Interviewer: The target is formylmethanofuran dehydrogenase subunit D, and the binder is a nanobody.
Target sequence: MTLNAILITGRTINQGATIENKTSSDYQEATAYCELNPKDIGILGISPGSRVLVKTDHGDVVVKLKENIGNPDGMAFIPMGPWANAVVDPDTKGCGMPGFKGIPARIEPTDKKVLLMKELIARYK
Starting nanobody, numbered straight along the chain: QVQLQESGGGLVQPGGSLRLSCIASGRVSSLDMMGWFRQVPGKERTFVSGIILAIGITYYVNSVKGRFTISRDRAKNTVYLQMNSLKPEDTAVYYCAARNFGLSPTYWGQGTQVTVSS

A model of the two together, with the target as the first chain:
Amino acid sequence: MTLNAILITGRTINQGATIENKTSSDYQEATAYCELNPKDIGILGISPGSRVLVKTDHGDVVVKLKENIGNPDGMAFIPMGPWANAVVDPDTKGCGMPGFKGIPARIEPTDKKVLLMKELIARYK
Amino acid sequence: QVQLQESGGGLVQPGGSLRLSCIASGRVSSLDMMGWFRQVPGKERTFVSGIILAIGITYYVNSVKGRFTISRDRAKNTVYLQMNSLKPEDTAVYYCAARNFGLSPTYWGQGTQVTVSS
């Protein structure tokens, strides 16, 4: 199943704790995910922790799915970082910038792996 | 911490309108989102509407689209929910919610009762 959402990106408290080592597994855990609320996860028919392919007009990326009961219906959230950069307009860079309008996204389950930081850099150098 | 104060609930006939307000106080400069949930006795709290404070992007549950409008006054740390064309099924306690991006706790108000009845 495919979910249509508006993608938002921004900084989180947890990623701030890992920023000194952006190549660490802790940094990947803190930034390589997409949050959806439980209702929207139900549309995808998969469990939290599964992998999803997030597609926008700017690209695509595979990230892990996380549940957040407090998020609005139709909101997809990926923390600011290398994985979010694969799917956002490089000129606006995310929430909080003038002109950021939210990004239409399609989200679907995938068996593809979440790329490592090095693999992401090689992909869109 | 953040404290939330709702107002504007009440009794209204079907087809009527109400305007809810929620004022945030405390450590409000770090808030990313505010919005409204509602709860009918015996059921869990459900999403109604939300707004991204910095950029004004809004979200609505399908059952209220076209009838409810969320807005914000950033200077007053206040969000509003204009509820038009109210139906009996909109009867609930409406809770203001505020949160940061990511897996952070949600701050809740005390709730305000909205009753739509003849």
No binding measurement stands behind anything said here; the structures and the outcomes alike are computed. The first trial makes two mutations in the nanobody's second binding loop, CDR2: isoleucine 52 to valine and isoleucine 57 to leucine. How does the pair do?

Designer: It comes out ahead in the prediction and becomes the parent sequence. Ile57 rests against the target's Lys101, while Leu57 turns to the target's Ile6. Val52 keeps only light contact with the target's Ile8 and Cys95. Elsewhere, the binder's Arg99 gains a salt bridge with the target's Glu35, and its Phe101 gives up Met75. An oily leucine probably suits Ile6 well, but the two mutations aren't separated.

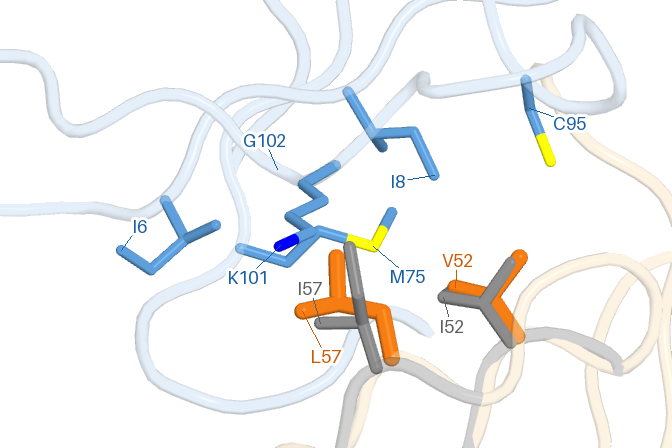
Isoleucine 57 to leucine and isoleucine 52 to valine, with old side chains gray, new ones orange, and the target's Ile6, Ile8, Met75, Cys95, Lys101 and Gly102 blue. These views use one predicted model apiece and draw its polar contacts as dashes; some don't hold up in repeat predictions, and the text doesn't count them.

Interviewer: The next trial changes leucine 57 to serine in CDR2, and arginine 99 to isoleucine and leucine 103 to serine in the third loop, CDR3. What happens?

Designer: This is a poorer predicted binder, so the parent sequence stays. Arg99 had a salt bridge with the target's Glu35, a hydrogen bond to Asn71 and contact with Gly70; Ile99 sits on Pro72 instead. Ser57 finds no lasting partner, and Ser103 only grazes Arg11 and Ile13, where Leu103 had lain against Glu35 and bonded to it through its backbone. The whole pose shifts, and the binder's Tyr59 loses its hold on Ile6. An uncharged isoleucine can't replace arginine's salt bridge, which is a likely part of the loss.

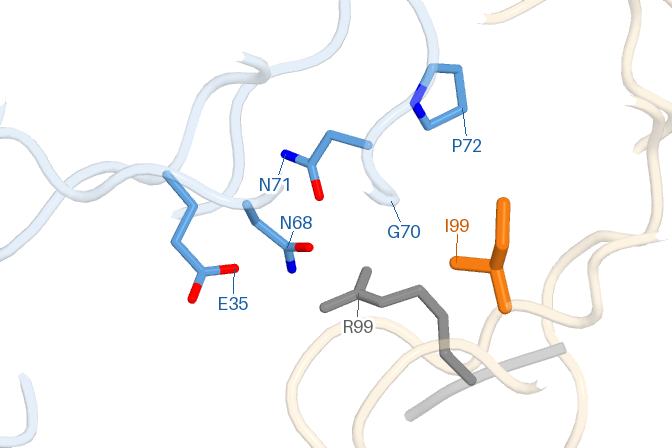
Arginine 99 to isoleucine, with the target's Glu35, Asn68, Gly70, Asn71 and Pro72.

Interviewer: Now two neighbors in CDR3: leucine 103 to arginine and serine 104 to aspartate.

Designer: The pair falls far behind in the prediction, and the parent sequence stands. No dependable placement emerges for the variant, so there are no new contacts to read. In the parent sequence, Leu103 touches the target's Glu35 and makes a backbone hydrogen bond to it, while Ser104 lightly meets Asn68. Those contacts alone don't explain so large a drop.

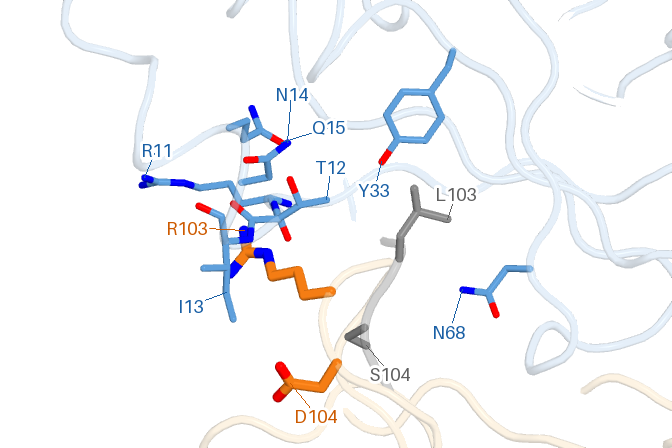
Leucine 103 to arginine and serine 104 to aspartate, laid onto the earlier design's pose, with the target's Arg11, Thr12, Ile13, Asn14, Gln15, Tyr33 and Asn68.

Interviewer: The next trial pairs leucine 57 to glutamate in CDR2 with phenylalanine 101 to tyrosine in CDR3.

Designer: It is expected to be a much weaker binder, and the parent sequence is kept. Leu57 lies on the target's Ile6, and Phe101 fits among Ile8, Gly10, Phe77 and Cys95. With both changed, the model can't settle on a pose. A negative charge is a poor match for oily Ile6, though the trial doesn't show which mutation does the damage.

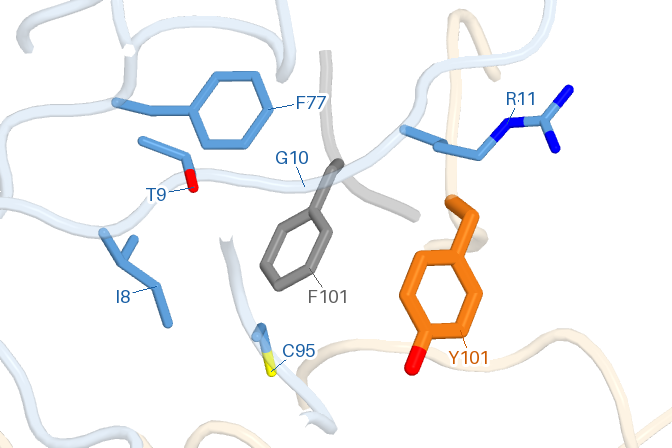
Phenylalanine 101 to tyrosine, laid onto the earlier design's pose, with the target's Ile8, Thr9, Gly10, Arg11, Phe77 and Cys95.

Interviewer: Three mutations next: tyrosine 59 to glutamine in CDR2, and arginine 99 to phenylalanine and threonine 106 to serine in CDR3.

Designer: The trio is a far poorer predicted binder, and nothing is carried forward. Tyr59 covers the target's Ile6, Pro72, Gly74 and Met75, and its side chain hydrogen-bonds to the backbone of Ile6. Arg99 holds Glu35 and Asn71; Thr106 just brushes Gly70. The variant's pose is too uncertain to interpret. One plausible cost is that glutamine has no aromatic ring to cover that patch.

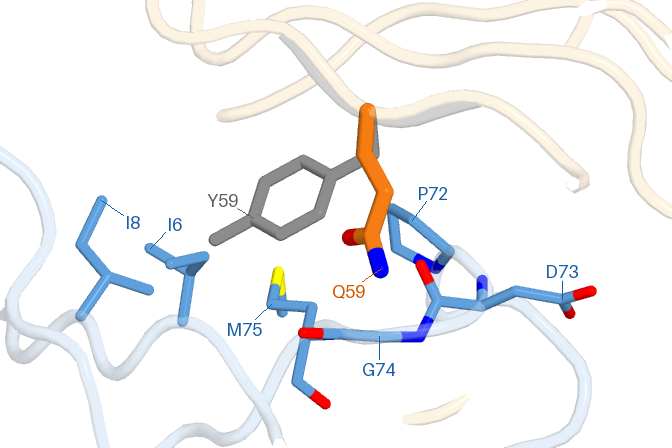
Tyrosine 59 to glutamine, laid onto the earlier design's pose, with the target's Ile6, Ile8, Pro72, Asp73, Gly74 and Met75.

Interviewer: The following trial reaches the first loop, CDR1, with methionine 33 to phenylalanine, and adds phenylalanine 101 to isoleucine and glycine 102 to proline in CDR3.

Designer: It comes out far behind in the prediction, so the parent sequence remains. Met33 sits on the target's Pro72 and Met75, Phe101 has its cluster around Ile8 and Phe77, and Gly102 gives a backbone hydrogen bond to Asn68. None of this can be traced reliably in the variant. Proline adds bulk where glycine has no side chain, which may be part of the trouble.

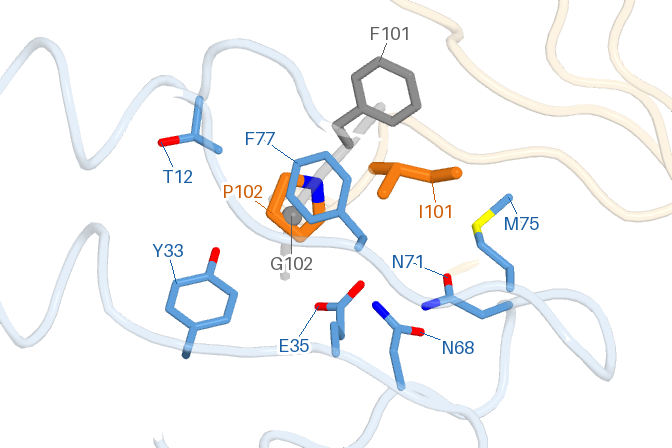
Phenylalanine 101 to isoleucine and glycine 102 to proline, with the target's Thr12, Tyr33, Glu35, Asn68, Asn71, Met75 and Phe77.

Interviewer: What about tyrosine 59 to isoleucine in CDR2 with arginine 99 to alanine in CDR3?

Designer: Much weaker binding is expected, and the parent sequence holds. The two residues replaced are Tyr59, with its broad contact from Ile6 to Met75 on the target, and Arg99, with its salt bridge to Glu35. The model offers no trustworthy pose for the replacement pair. Alanine is small and uncharged, so it can't answer Glu35 as arginine does; how much the isoleucine adds is unknown.

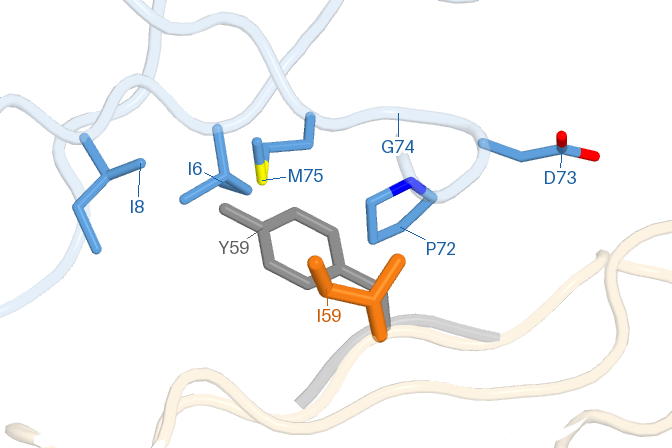
Tyrosine 59 to isoleucine, laid onto the earlier design's pose, with the target's Ile6, Ile8, Pro72, Asp73, Gly74 and Met75.

Interviewer: Next come isoleucine 55 to proline in CDR2, and phenylalanine 101 to tyrosine and glycine 102 to histidine in CDR3.

Designer: This trial also lands far behind in the prediction and leaves the parent sequence unchanged. Ile55 rests on the target's Cys95 and Phe100, beside the contacts of Phe101, and Gly102 bonds to Asn68 through its backbone. The variant's interface can't be resolved with any confidence. Histidine, like proline before it, brings size to a spot where glycine has none, but three changes at once leave the cause open.

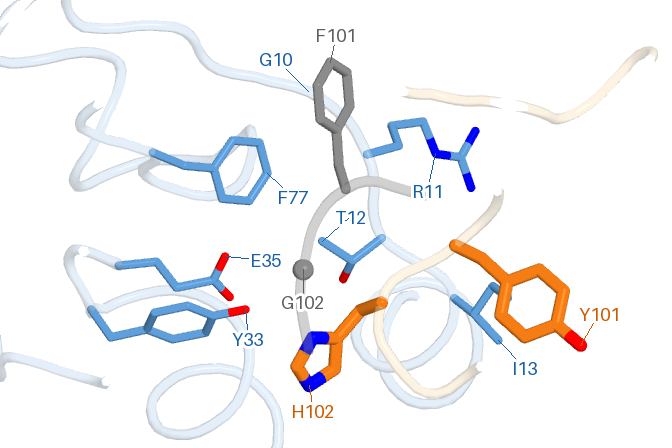
Phenylalanine 101 to tyrosine and glycine 102 to histidine, laid onto the earlier design's pose, with the target's Gly10, Arg11, Thr12, Ile13, Tyr33, Glu35 and Phe77.

Interviewer: Then two in CDR3: arginine 99 to phenylalanine and phenylalanine 101 to tyrosine.

Designer: The double mutant is a far poorer predicted binder, and the parent sequence survives. Here Arg99 gives up a charge that pairs with the target's Glu35, and phenylalanine has none to offer. Tyr101 keeps an aromatic ring but adds a polar group near Ile8 and Phe77. With no firm pose, the two effects can't be told apart.

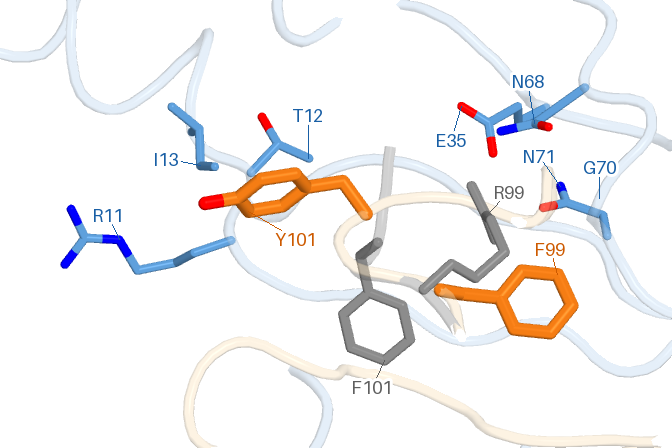
Phenylalanine 101 to tyrosine and arginine 99 to phenylalanine, laid onto the earlier design's pose, with the target's Arg11, Thr12, Ile13, Glu35, Asn68, Gly70 and Asn71.

Interviewer: Now valine 52 to isoleucine and tyrosine 59 to phenylalanine in CDR2, with leucine 103 to glutamate in CDR3.

Designer: The trio is expected to be a stronger binder and becomes the new parent sequence. Phe59 keeps the contacts with the target's Ile6, Pro72, Gly74 and Met75, though the hydrogen bond to Ile6's backbone goes. Ile52 now rests on Ile8. Glu103 leaves Glu35 for a salt bridge with Lys66 and a hydrogen bond to Asn14. Opposite charges make the Lys66 pairing sensible, but the gain belongs to the three mutations together.

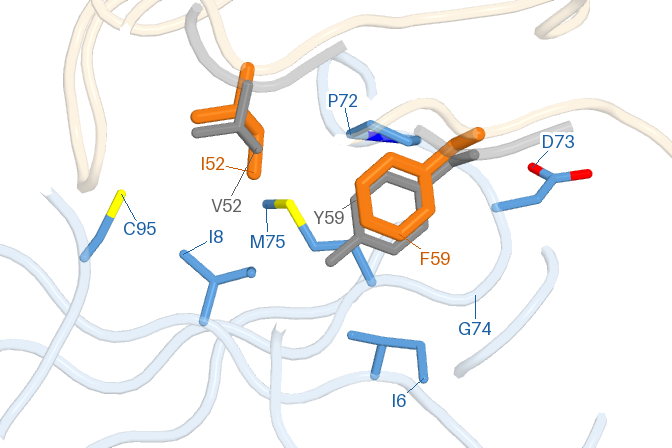
Tyrosine 59 to phenylalanine and valine 52 to isoleucine, with the target's Ile6, Ile8, Pro72, Asp73, Gly74, Met75 and Cys95.

Interviewer: On that parent sequence, the next trial puts methionine 33 to leucine in CDR1, and phenylalanine 101 to leucine and threonine 106 to valine in CDR3.

Designer: It comes out ahead in the prediction and is carried forward as the parent sequence. Some contacts shrink: Leu33 keeps the target's Pro72 but not Met75, and Leu101 keeps Phe77 but not Ile8 or Cys95. Glu103 no longer rests on Lys66. In return, Val106 settles on Gly70, and Arg99 adds a hydrogen bond to Asn68. Valine is less polar than threonine, which may help at Gly70, yet the contacts don't fully account for the gain.

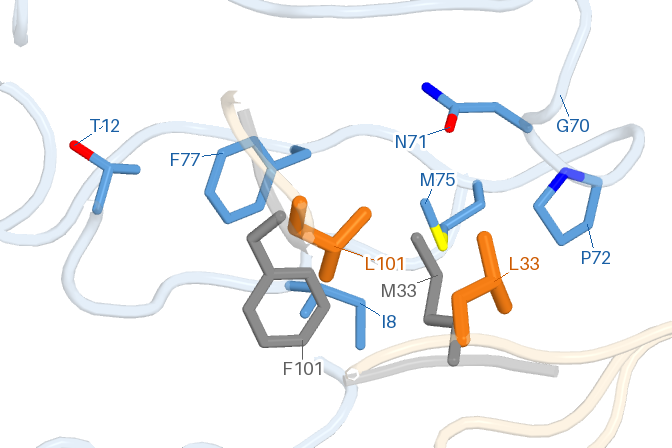
Phenylalanine 101 to leucine and methionine 33 to leucine, with the target's Ile8, Thr12, Gly70, Asn71, Pro72, Met75 and Phe77.

Interviewer: Next, phenylalanine 59 to valine in CDR2 and glutamate 103 to isoleucine in CDR3.

Designer: The pair is a poorer predicted binder, so the parent sequence stays. Phe59 touches the target's Ile6, Pro72, Gly74 and Met75; Val59 retains only Pro72. Position 103 changes little, with light contacts before and after. Firmer contacts from Ile52 to Ile8 and from Leu57 to Lys101 don't make up the difference. Valine is probably too small to cover what the aromatic ring covers.

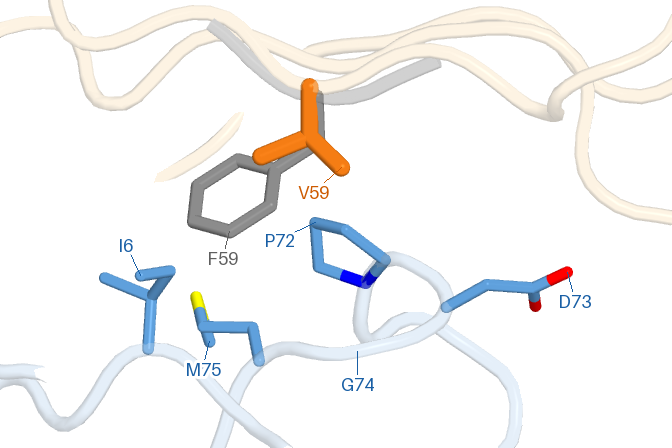
Phenylalanine 59 to valine, with the target's Ile6, Pro72, Asp73, Gly74 and Met75.

Interviewer: Three in CDR3: arginine 99 to phenylalanine, leucine 101 to phenylalanine and glycine 102 to leucine.

Designer: The prediction puts this trial far behind, and the parent sequence is unchanged. Arg99 now has a salt bridge with the target's Glu35 and hydrogen bonds to Asn68 and Asn71, so there is much to lose. Leu101 lies on Phe77, and Gly102 skims Thr12, Tyr33, Glu35 and Phe77. The variant yields no pose worth reading. Losing arginine's charge is a reasonable suspect, though not an isolated one.

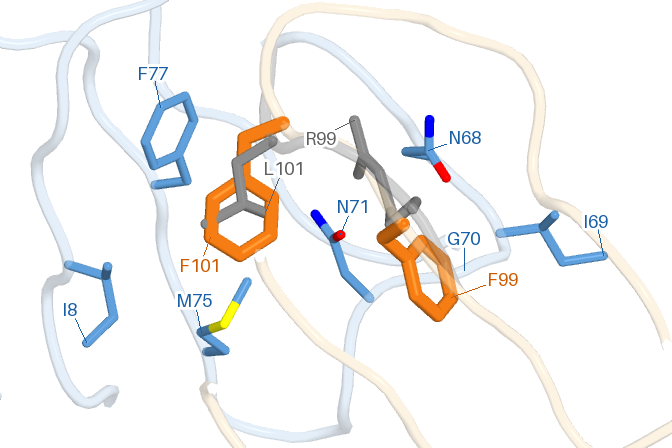
Leucine 101 to phenylalanine and arginine 99 to phenylalanine, laid onto the earlier design's pose, with the target's Asn68, Ile8, Ile69, Gly70, Asn71, Met75 and Phe77.

Interviewer: Then leucine 57 to asparagine in CDR2, with leucine 101 to isoleucine and valine 106 to phenylalanine in CDR3.

Designer: Binding is expected to be much weaker, and the parent sequence is retained. Leu57 lightly touches the target's Ile6, Ile8 and Gly102, Leu101 meets Phe77, and Val106 lies on Gly70. The modelled complex loses its definition once all three change. Polar asparagine is a doubtful neighbor for two isoleucines, but the other mutations may matter as much.

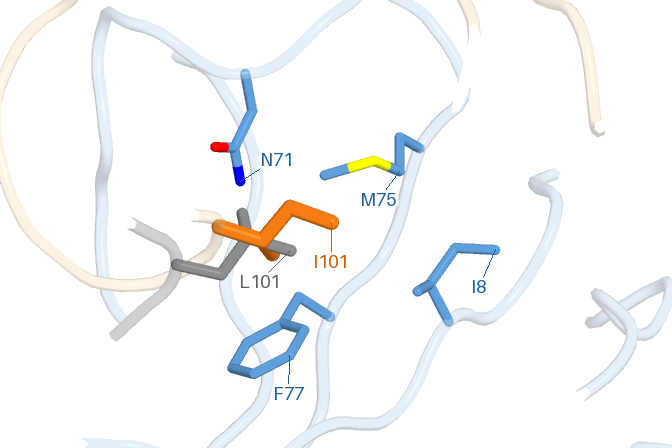
Leucine 101 to isoleucine, with the target's Ile8, Asn71, Met75 and Phe77.

Interviewer: And isoleucine 55 to threonine in CDR2 with leucine 101 to tyrosine in CDR3?

Designer: The two sequences come out about level in the prediction, so the parent sequence stays. Thr55 keeps the target's Phe100 and adds Gly96, Met97 and a backbone-to-backbone hydrogen bond with Gly99. Tyr101 reaches Ile8 and Gly10 as well as Phe77, and Glu103 regains its salt bridge with Lys66. Against that, Arg99 and Ser104 lose their hydrogen bonds to Asn68. Gains and losses may roughly cancel.

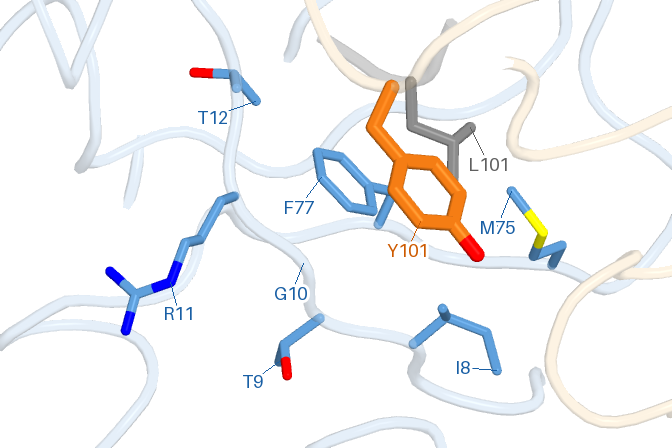
Leucine 101 to tyrosine, with the target's Ile8, Thr9, Gly10, Arg11, Thr12, Met75 and Phe77.

Interviewer: Which sequence ends up best overall?

Designer: The one that joins leucine 33, leucine 101 and valine 106 to the earlier leucine 57, phenylalanine 59 and glutamate 103. Position 52 is back to its original isoleucine. It is a far better predicted binder than the starting nanobody, with a confident modelled interface.
Final sequence: QVQLQESGGGLVQPGGSLRLSCIASGRVSSLDLMGWFRQVPGKERTFVSGIILAIGLTFYVNSVKGRFTISRDRAKNTVYLQMNSLKPEDTAVYYCAARNLGESPVYWGQGTQVTVSS

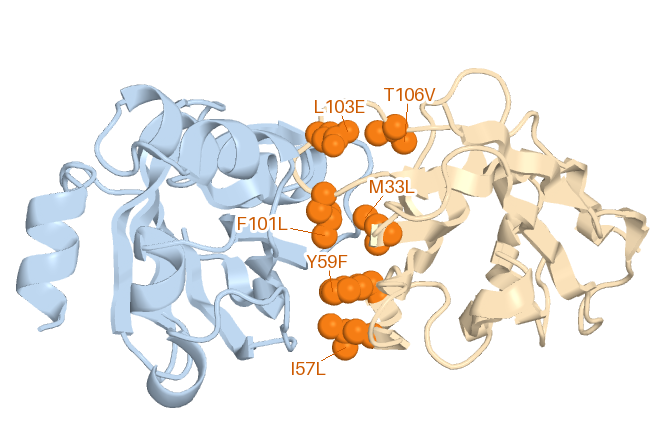
The whole final complex, with the target pale blue, the binder pale orange, and the side chains that differ from the start shown as orange spheres.

Interviewer: So what does this target want from a binder?

Designer: The predictions favor an arginine at binder position 99, facing the target's Glu35, Asn68 and Asn71. Every trial that replaces it falls behind, always alongside other mutations. Position 59 favors an aromatic ring over Ile6, Pro72, Gly74 and Met75: phenylalanine and tyrosine both appear in parent sequences, while glutamine, isoleucine and valine appear only in trials that lose ground.

Oily side chains suit position 33 at Pro72, position 55 at Phe100 and position 106 at Gly70, though threonine at 55 holds level in one pairing. Position 57 favors leucine; serine, glutamate and asparagine all sit in losing combinations. Position 101 is less clear: leucine is in the best sequence and tyrosine holds level there, yet tyrosine fails in earlier company. Position 103 accepts glutamate, but its link to Lys66 comes and goes.

What to avoid, as far as the predictions go, is giving up the charge at 99, putting polar or charged groups at 57, and adding bulk at glycine 102, where proline, histidine and leucine all belong to failing sets. Since most mutations arrive together, these are leanings to test one at a time.